# Designing a minibinder against a GCN5-related N-acetyltransferase

An exposed β-strand poses a double chemical problem: a partner must satisfy its backbone hydrogen bonds while accommodating the hydrophobic and charged side chains around it. Here that strand belongs to a GCN5-related N-acetyltransferase from Eubacteriales, and the partner is a 71-residue minibinder. All complexes are computed models, and all binding outcomes are predictions rather than measurements.

Target sequence: MITGYYISKDKSKLQMDMVKDLLKQTYWAADRPEETIIKSIQNSMCYGIFENNGTQVGFARIITDYATTYYLCDVIIDKKHRANGLGKALIEFVTNDVDLKNLRGLLLTKDAHGLYKQYGFEREREKFMQKPILL

Starting binder: NYLSLDFRYEGDDLVALIYEKTPNNETLKLLRFPKKDLSEEEKKKIKEIKKEYGKFKSAEELSKYIIEKLN

Predicted starting complex, target first:
């Protein structure tokens, strides 16, 4: 069976119900309020992954100043569409983006180190610090 | 307007990657064909596609041509 997808950075193509459903599949953003999702999209570069019929099946978000550094986050592909090469295609599209390719790239990953290493990311062992959200 | 085309294997599947850049848009199409081994006829078709793809005006037209040729 032939399967076709496309990746676009046009935020007008994002389907908010689908973005919310995709984020619910993550361990870090499952309960993110809709107003927070909207604000984050408004202030970020975003990528959507779509089936050829236009249904959104993936999402990624970039926080950047367009000058020094980008932070790749909220990378999620719908579980029904995984194992189709979409993760690799997305990271290739991101790392070759003319707005990003000459910037320092940062990300956090639980279990995808091998994927990101193929695209030039290196595991940092010493310098990362975070302040957790406290309730 | 700009098109580029790449074929590669991901596991047992042949994957066509079609990159399109226009002044207002930038997209990557991914077509996946379950073709573990290519026949000599299919290899010739892929060579023809790589030779002719520059004649197409859009990723959508090119994707339809590739599907027709390889399906």
């Amino acid at each position: 069976m032939i399967t076709g997808y496309y990746i676009s950075k046009d935020k007008s193509k994002l389907q908010m119900d689908m973005v919310k459903d995709l984020l619910k599949q993550t361990y870090w953003a499952a309960d993110r309020p809709e107003e927070t999702i909207i604000k984050s999209i408004q202030n970020s570069m975003c990528y959507g992954i779509f089936e050829n019929n236009g249904t959104q099946v993936g999402f990624a978000r970039i926080i950047t100043d367009y000058a020094t550094t980008y932070y790749l986050c909220d990378v999620i592909i719908d579980k029904k569409h995984r194992a189709n090469g979409l993760g690799k295609a997305l990271i290739e599209f991101v790392t070759n983006d003319v707005d990003l390719k000459n910037l320092r790239g940062l990300l956090l990953t639980k279990d995808a180190h091998g994927l990101y290493k193929q695209y030039g990311f290196e595991r940092e062992r010493e310098k990362f610090m975070q302040k957790p959200i406290l309730l | 307007n700009y098109l580029s085309l790449d074929f590669r294997y991901e596991g047992d599947d042949l994957v066509a990657l079609i990159y399109e850049k226009t002044p207002n848009n930038e997209t990557l199409k991914l077509l996946r064909f379950p073709k573990k081994d290519l026949s000599e006829e299919e290899k010739k078709k892929i060579k023809e596609i790589k030779k002719e793809y520059g004649k197409f005006k859009s990723a959508e037209e090119l994707s339809k041509y590739i599907i027709e040729k390889l399906n």

The binder's third strand pairs with the target's strand at Thr3, Tyr5 and Ile7. Each variant is built on and compared with the reference, the best design so far, which is initially the starting binder.

## 1. Positions 29 and 30

With glutamate in place of Lys29 and asparagine in place of Leu30, both on the pairing strand, the variant is predicted to bind worse. It has no reliable pose. In the reference, Lys29 lies against target Tyr6 and hydrogen-bonds to target Asn52, while Leu30 pairs with the target backbone at Tyr5. Charge reversal or asparagine's low strand propensity could be responsible.

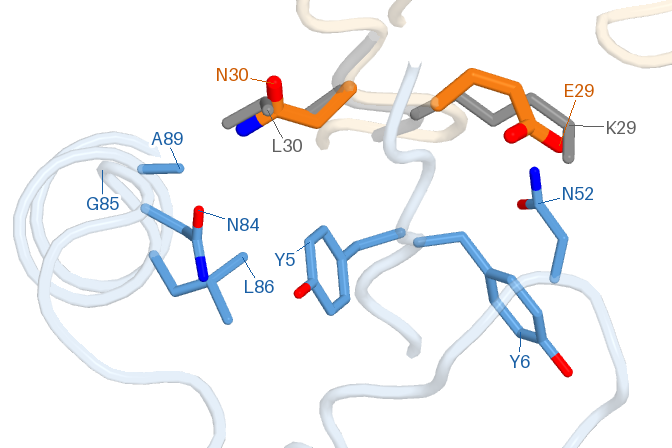
Glutamate in place of Lys29 and asparagine in place of Leu30, overlaid on the reference pose near target Tyr5, Tyr6 and Asn52, with old side chains gray, new ones orange and target residues blue. These views use one predicted model apiece and draw its polar contacts as dashes; the text goes by what most predictions agree on, which may be fewer bonds.

## 2. Positions 29 and 63

Arginine in place of Lys29, with methionine in place of Ser63 in the second helix, greatly increases predicted affinity. Arg29 keeps the contacts with target Tyr6 and Asn52. Met63 also rests against Asn52, whereas serine had no consistent contact, although binder Ile67 leaves target Ile2. Fuller packing around Asn52 may explain the gain, but neither change is isolated. This variant becomes the reference.

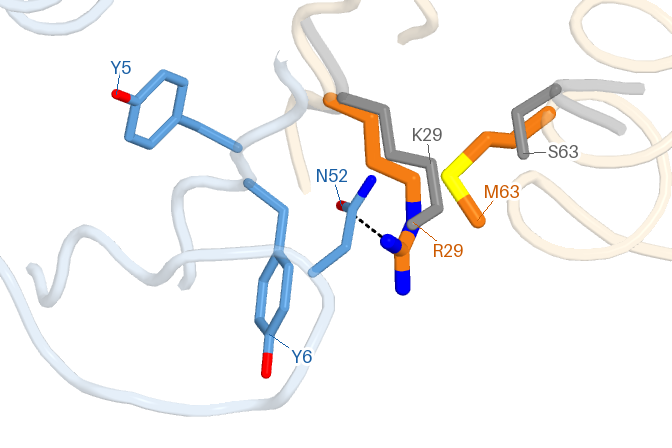
Arginine in place of Lys29 and methionine in place of Ser63, beside target Tyr6 and Asn52.

## 3. Position 26

Isoleucine in place of Glu26, early in the pairing strand, is expected to give a much weaker binder. Isoleucine still touches target Phe93, but the salt bridge and packing with target Lys9 disappear. Binder Leu28 also loses target Ala89, while binder Asn25 gains a hydrogen bond to target Ser8. The charge pair apparently outweighs any repulsion between Glu26 and target Asp97.

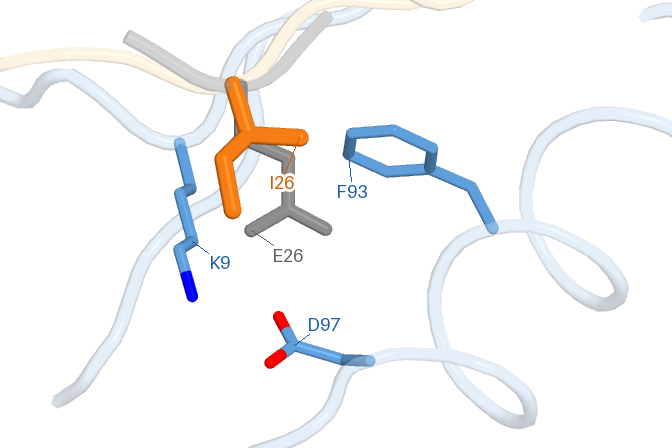
Isoleucine in place of Glu26, near target Lys9, Phe93 and Asp97.

## 4. Positions 10, 21 and 26

Lysine in place of Glu10 (first strand), arginine in place of Lys21 (second strand) and leucine in place of Glu26 sharply decrease predicted affinity. The complex cannot be modeled with confidence. Glu10 and Lys21 only graze the target in the reference, so removing the salt bridge to target Lys9 is the likeliest cause.

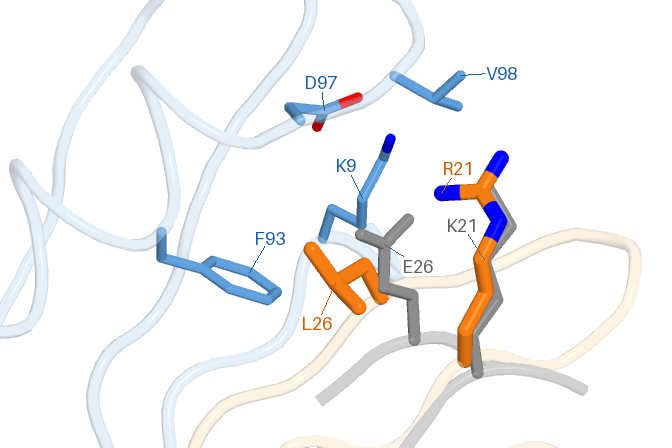
Leucine in place of Glu26 and arginine in place of Lys21, overlaid on the reference pose near target Lys9, Phe93 and Val98.

## 5. Positions 8 and 29

The variant with histidine in place of Arg8, on the first strand, and methionine in place of Arg29 is predicted to bind far worse. Its placement is uncertain. Histidine, shorter and mostly neutral, is a poor substitute in the salt bridge to target Glu92, and methionine cannot donate a hydrogen bond to target Asn52. Either loss could matter.

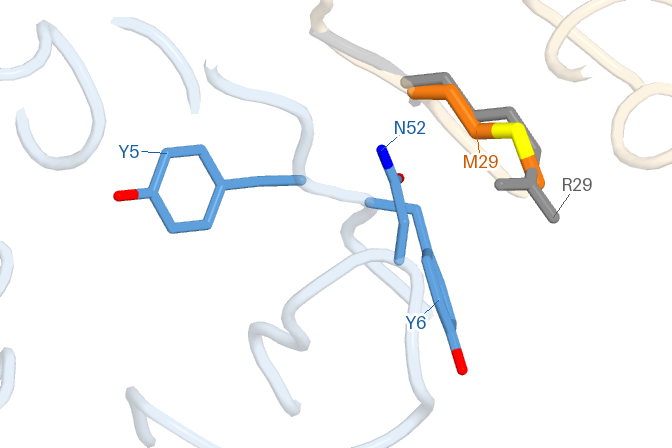
Methionine in place of Arg29, near target Tyr6 and Asn52.

## 6. Positions 8, 28 and 29

With isoleucine in place of Arg8, alanine in place of Leu28 and phenylalanine in place of Arg29, predicted affinity falls steeply. No dependable pose emerges. Besides removing the arginines' polar groups, the changes truncate a pairing-strand leucine that covers target Ile7, Ala89 and Phe93, plausibly leaving that hydrophobic patch underfilled.

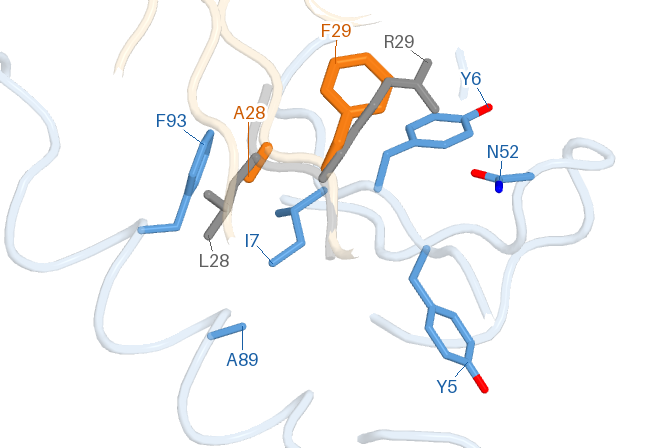
Alanine in place of Leu28 and phenylalanine in place of Arg29, near target Tyr6, Ile7, Ala89 and Phe93.

## 7. Positions 30, 31 and 47

Isoleucine in place of both Leu30 and Leu31, with leucine in place of Lys47 in the first helix, yields a variant predicted to bind better. Ile30 retains backbone pairing with target Tyr5 and adds packing against target Ile7 and Ala89. Position 31 remains marginal to the interface and position 47 outside it. The new packing and isoleucine's preference for strands may both contribute. All three changes enter the reference.

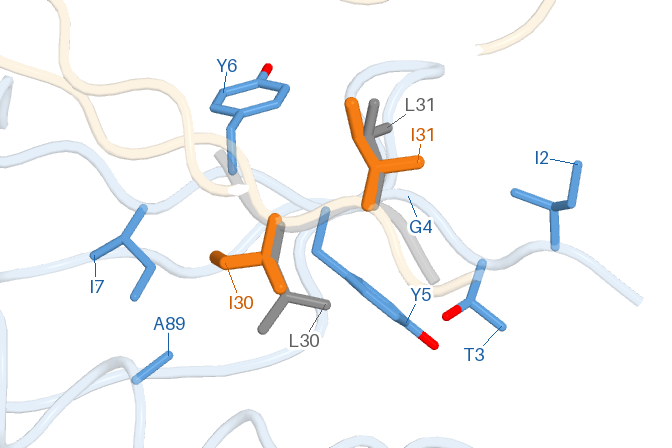
Isoleucine in place of Leu30 and Leu31, along target Ile2 to Ile7 and near Ala89.

## 8. Positions 8 and 32

Methionine in place of Arg8, together with lysine in place of Arg32 on the pairing strand, is expected to make a far weaker binder. The model gives no trustworthy pose. Methionine cannot form the salt bridge to target Glu92. Arg32 pairs with target Thr3 and hydrogen-bonds to the backbone of target Asn84, which the shorter lysine might not reach.

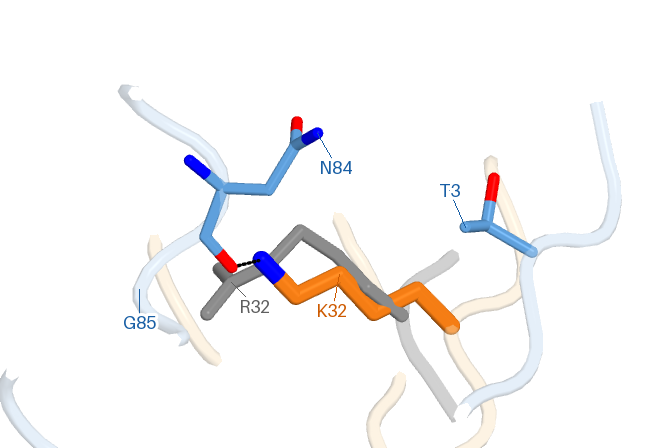
Lysine in place of Arg32, near target Thr3, Asn84 and Gly85.

## 9. Positions 8 and 31

Lysine in place of Arg8 and glycine in place of Ile31 decrease predicted affinity by a large margin. Despite its charge, Lys8 only brushes target Glu92. Gly31 has no stable contact, binder Ile30 loses target Ala89, and binder Met63 loses target Asn52. Glycine may loosen the strand, so the missing salt bridge cannot take all the blame.

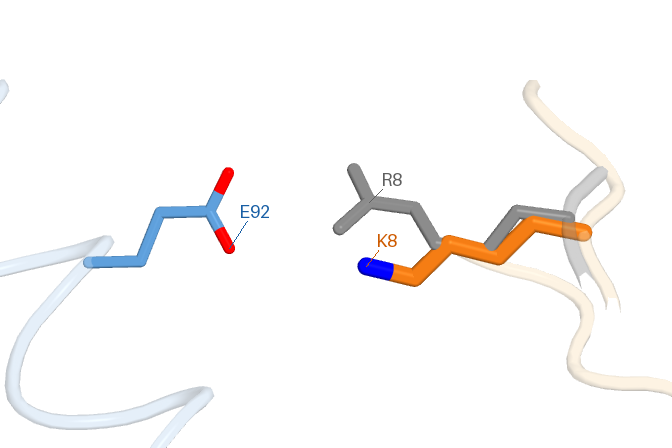
Lysine in place of Arg8, near target Glu92.

## 10. Positions 29, 30 and 71

With leucine in place of Arg29, valine in place of Ile30 and isoleucine in place of the terminal Asn71, the variant is predicted to bind much worse. Its pose is unresolved. Leucine offers no side-chain hydrogen bond to target Asn52, and valine has less reach toward target Ile7 and Ala89. The effect at target Ile2, which Asn71 touches in the reference, is unknown.

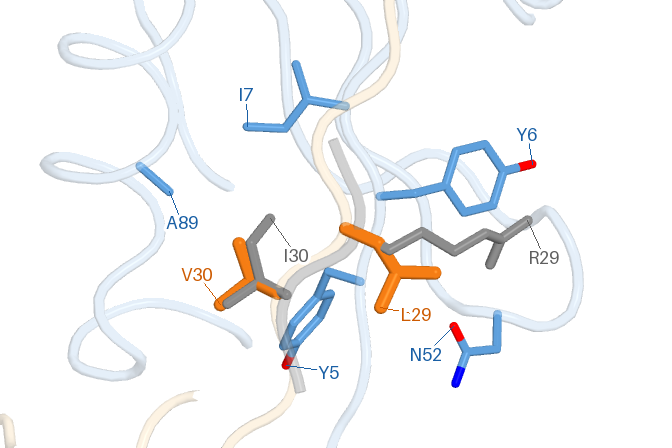
Valine in place of Ile30 and leucine in place of Arg29, near target Tyr6, Ile7, Asn52 and Ala89.

## 11. Positions 30 and 71

Predicted affinity with valine in place of Ile30 and leucine in place of Asn71 decreases. Val30 keeps its backbone pairing but no longer packs against target Ile7 and Ala89, suggesting that isoleucine's extra carbon is useful. Leu71 scarcely meets target Ile2, though binder Pro34 gains contact there, and binder Arg8 approaches the like-charged target Lys88.

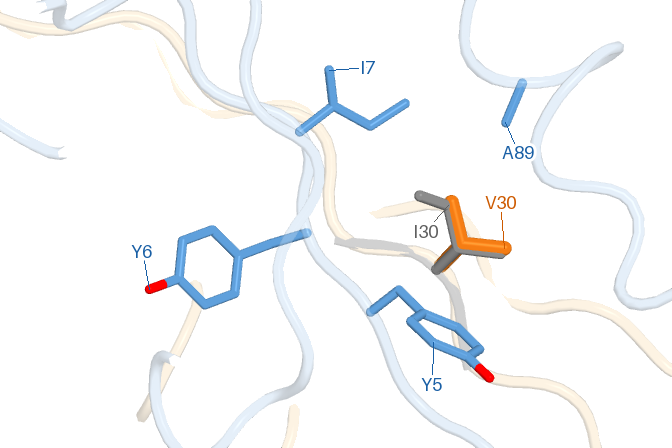
Valine in place of Ile30, near target Tyr5, Ile7 and Ala89.

## 12. Positions 26, 29 and 63

Lysine in place of both Glu26 and Arg29, with glutamine in place of Met63, gives what is expected to be a much weaker binder. No pose is convincing. Lys26 would put a positive charge beside target Lys9, probably turning attraction into repulsion, and the other changes replace both side chains that meet target Asn52.

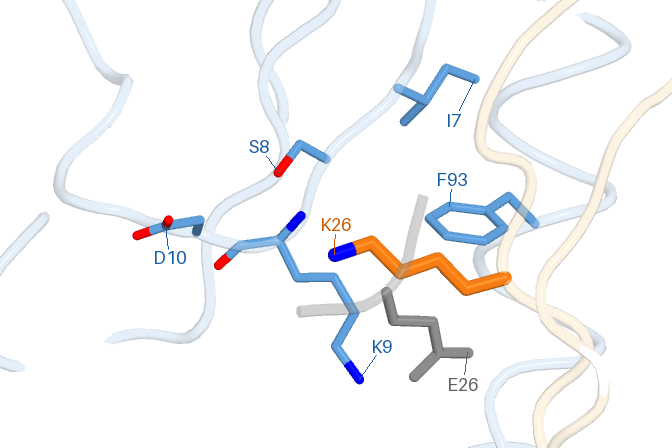
Lysine in place of Glu26, overlaid on the reference pose near target Lys9 and Phe93.

## 13. Positions 26 and 29

The variant carrying serine in place of Glu26 and tyrosine in place of Arg29 is predicted to bind worse. The new side chains still touch target Phe93 and Tyr6, respectively, but the salt bridge to target Lys9 and the hydrogen bond to target Asn52 are gone. Binder Thr27 shifts from target Ser8 to Tyr6. The remaining packing seems unable to compensate.

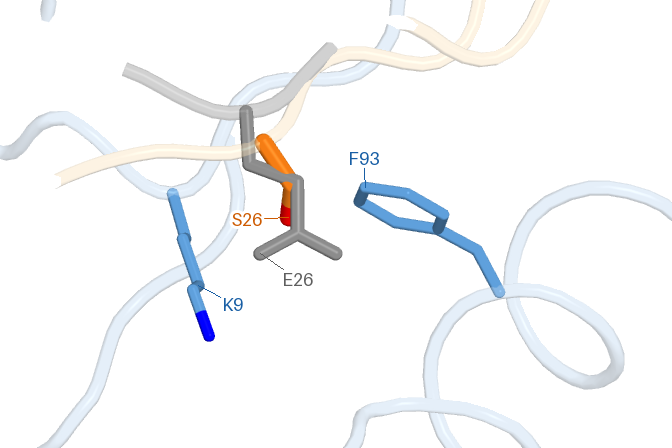
Serine in place of Glu26, near target Lys9 and Phe93.

## 14. Positions 25, 29 and 30

Lysine in place of Asn25 at the start of the pairing strand, glutamate in place of Arg29 and valine in place of Ile30 lower predicted affinity. Lys25 loses the hydrogen bond to target Ser8, Glu29 only skims target Tyr6 and Asn52, and Val30 trades target Ile7 and Ala89 for Leu86. A new salt bridge from binder Glu10 to target Lys88 apparently does not offset these losses.

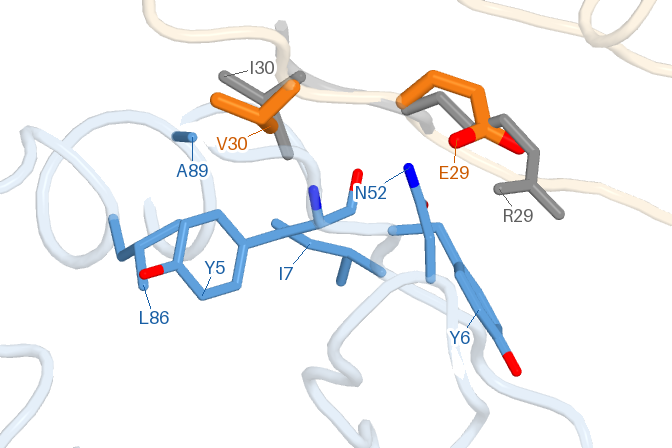
Valine in place of Ile30 and glutamate in place of Arg29, near target Tyr6, Ile7, Asn52 and Leu86.

## 15. Positions 31 and 33

Valine in place of both Ile31 and Phe33, late in the pairing strand, is expected to produce a weaker binder. Local contacts explain little: position 31 stays peripheral, and Val33 still meets target Ile2. Elsewhere, binder Glu26, Thr27 and Arg32 lose contacts with target Lys9, Ser8 and Asn84, while binder Glu10 gains a salt bridge to target Lys88. The smaller side chains may alter how the strand sits.

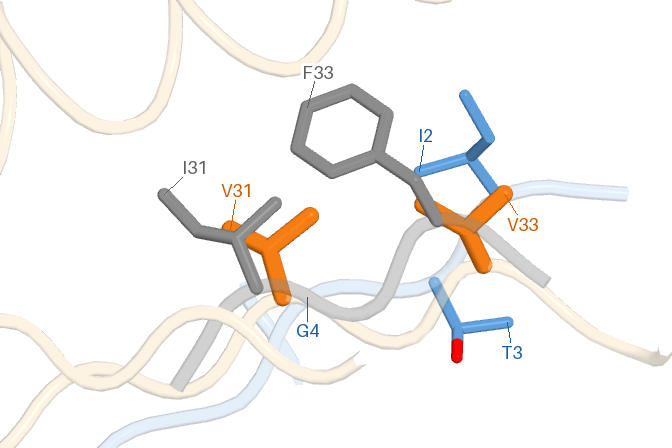
Valine in place of Ile31 and Phe33, beside target Ile2, Thr3 and Gly4.

## 16. Position 19

With valine in place of Tyr19 on the second strand, predicted affinity drops sharply. Tyrosine rests against target Phe93, which valine fails to reach, and binder Glu26 also loses its packing against target Lys9. The large aromatic ring probably both covers Phe93 and supports neighboring side chains.

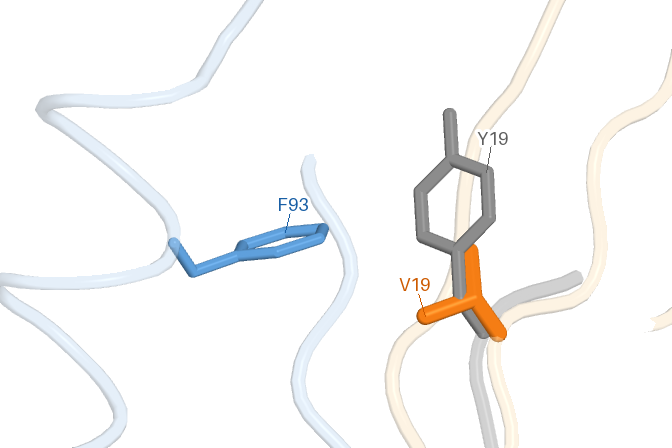
Valine in place of Tyr19, near target Phe93.

## 17. Position 71

Histidine in place of Asn71 leaves predicted affinity essentially unchanged. Packing against target Ile2 fades to a glancing contact, suggesting that this terminal interaction contributes little. The reference keeps asparagine.

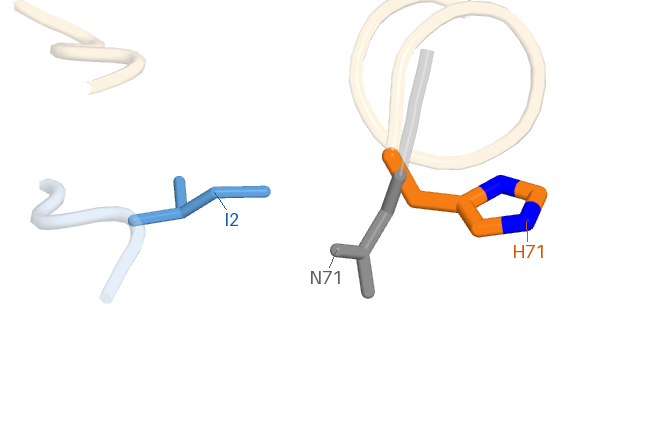
Histidine in place of Asn71, near target Ile2.

## 18. Positions 28 and 32

A variant with valine in place of Leu28 and lysine in place of Arg32 is predicted to bind far worse. It lacks a credible pose. Valine may fall short of target Ile7 and Phe93, and lysine may miss the backbone of target Asn84. As in variant 8, the effect of Lys32 cannot be separated from the accompanying change.

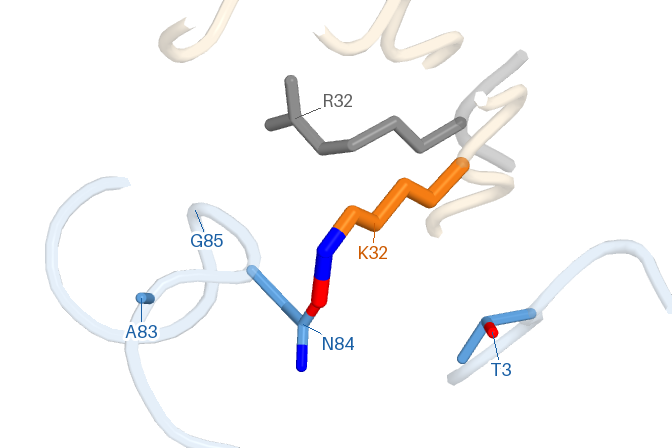
Lysine in place of Arg32, near target Thr3, Ala83 and Asn84.

## 19. Position 25

Aspartate in place of Asn25 greatly increases predicted affinity. It keeps the hydrogen bond to target Ser8, adds hydrogen bonds to the backbone of target Lys9 and Asp10, and forms a salt bridge with target Lys13. Binder Glu26 also gains backbone pairing with target Lys9. A carboxylate suits backbone amide donors and a nearby lysine, which apparently outweighs its proximity to the like-charged Asp10. This variant becomes the reference.

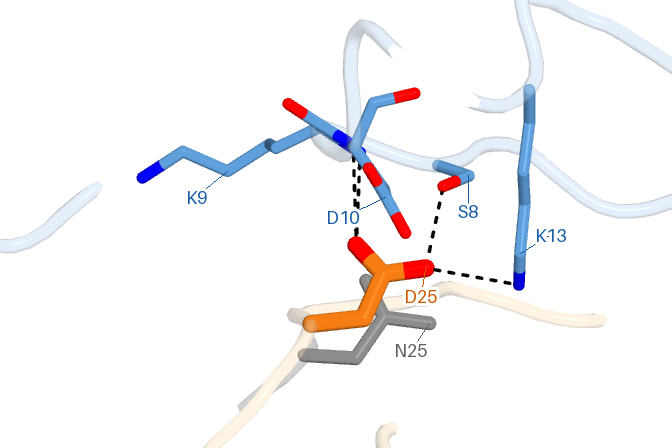
Aspartate in place of Asn25, among target Ser8, Lys9, Asp10 and Lys13.

## What the target favors

Variant 19 is the best design overall, with a confidently modeled interface, and is predicted to bind far better than the starting binder. It carries the changes to Asp25, Arg29, Ile30, Ile31, Leu47 and Met63.

Final binder: NYLSLDFRYEGDDLVALIYEKTPNDETLRIIRFPKKDLSEEEKKKILEIKKEYGKFKSAEELMKYIIEKLN

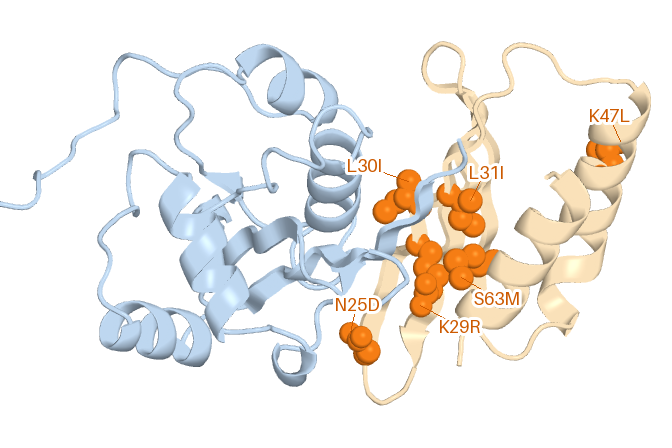
The final complex, with the target pale blue, the binder pale orange and side chains that differ from the start shown as orange spheres.

The predictions favor a strand that pairs through binder positions 26, 28, 30 and 32 with target Lys9, Ile7, Tyr5 and Thr3. Single changes give the clearest support to aspartate at binder position 25 for the target's Ser8 to Lys13 segment, glutamate at 26 for target Lys9, and a large aromatic residue at 19 for target Phe93.

Combined changes suggest that binder Leu28 and Ile30 suit the hydrophobic patch of target Ile7, Ala89 and Phe93, and that binder Arg29 and Met63 suit the surface around target Tyr6 and Asn52. They also favor keeping binder Arg8 for target Glu92 and binder Arg32 for the target Asn84 backbone, while binder position 71 appears less important. The predictions argue against removing the acid at 26, shrinking the hydrophobic side chains, placing glycine in the pairing strand, or assuming that lysine can stand in for arginine.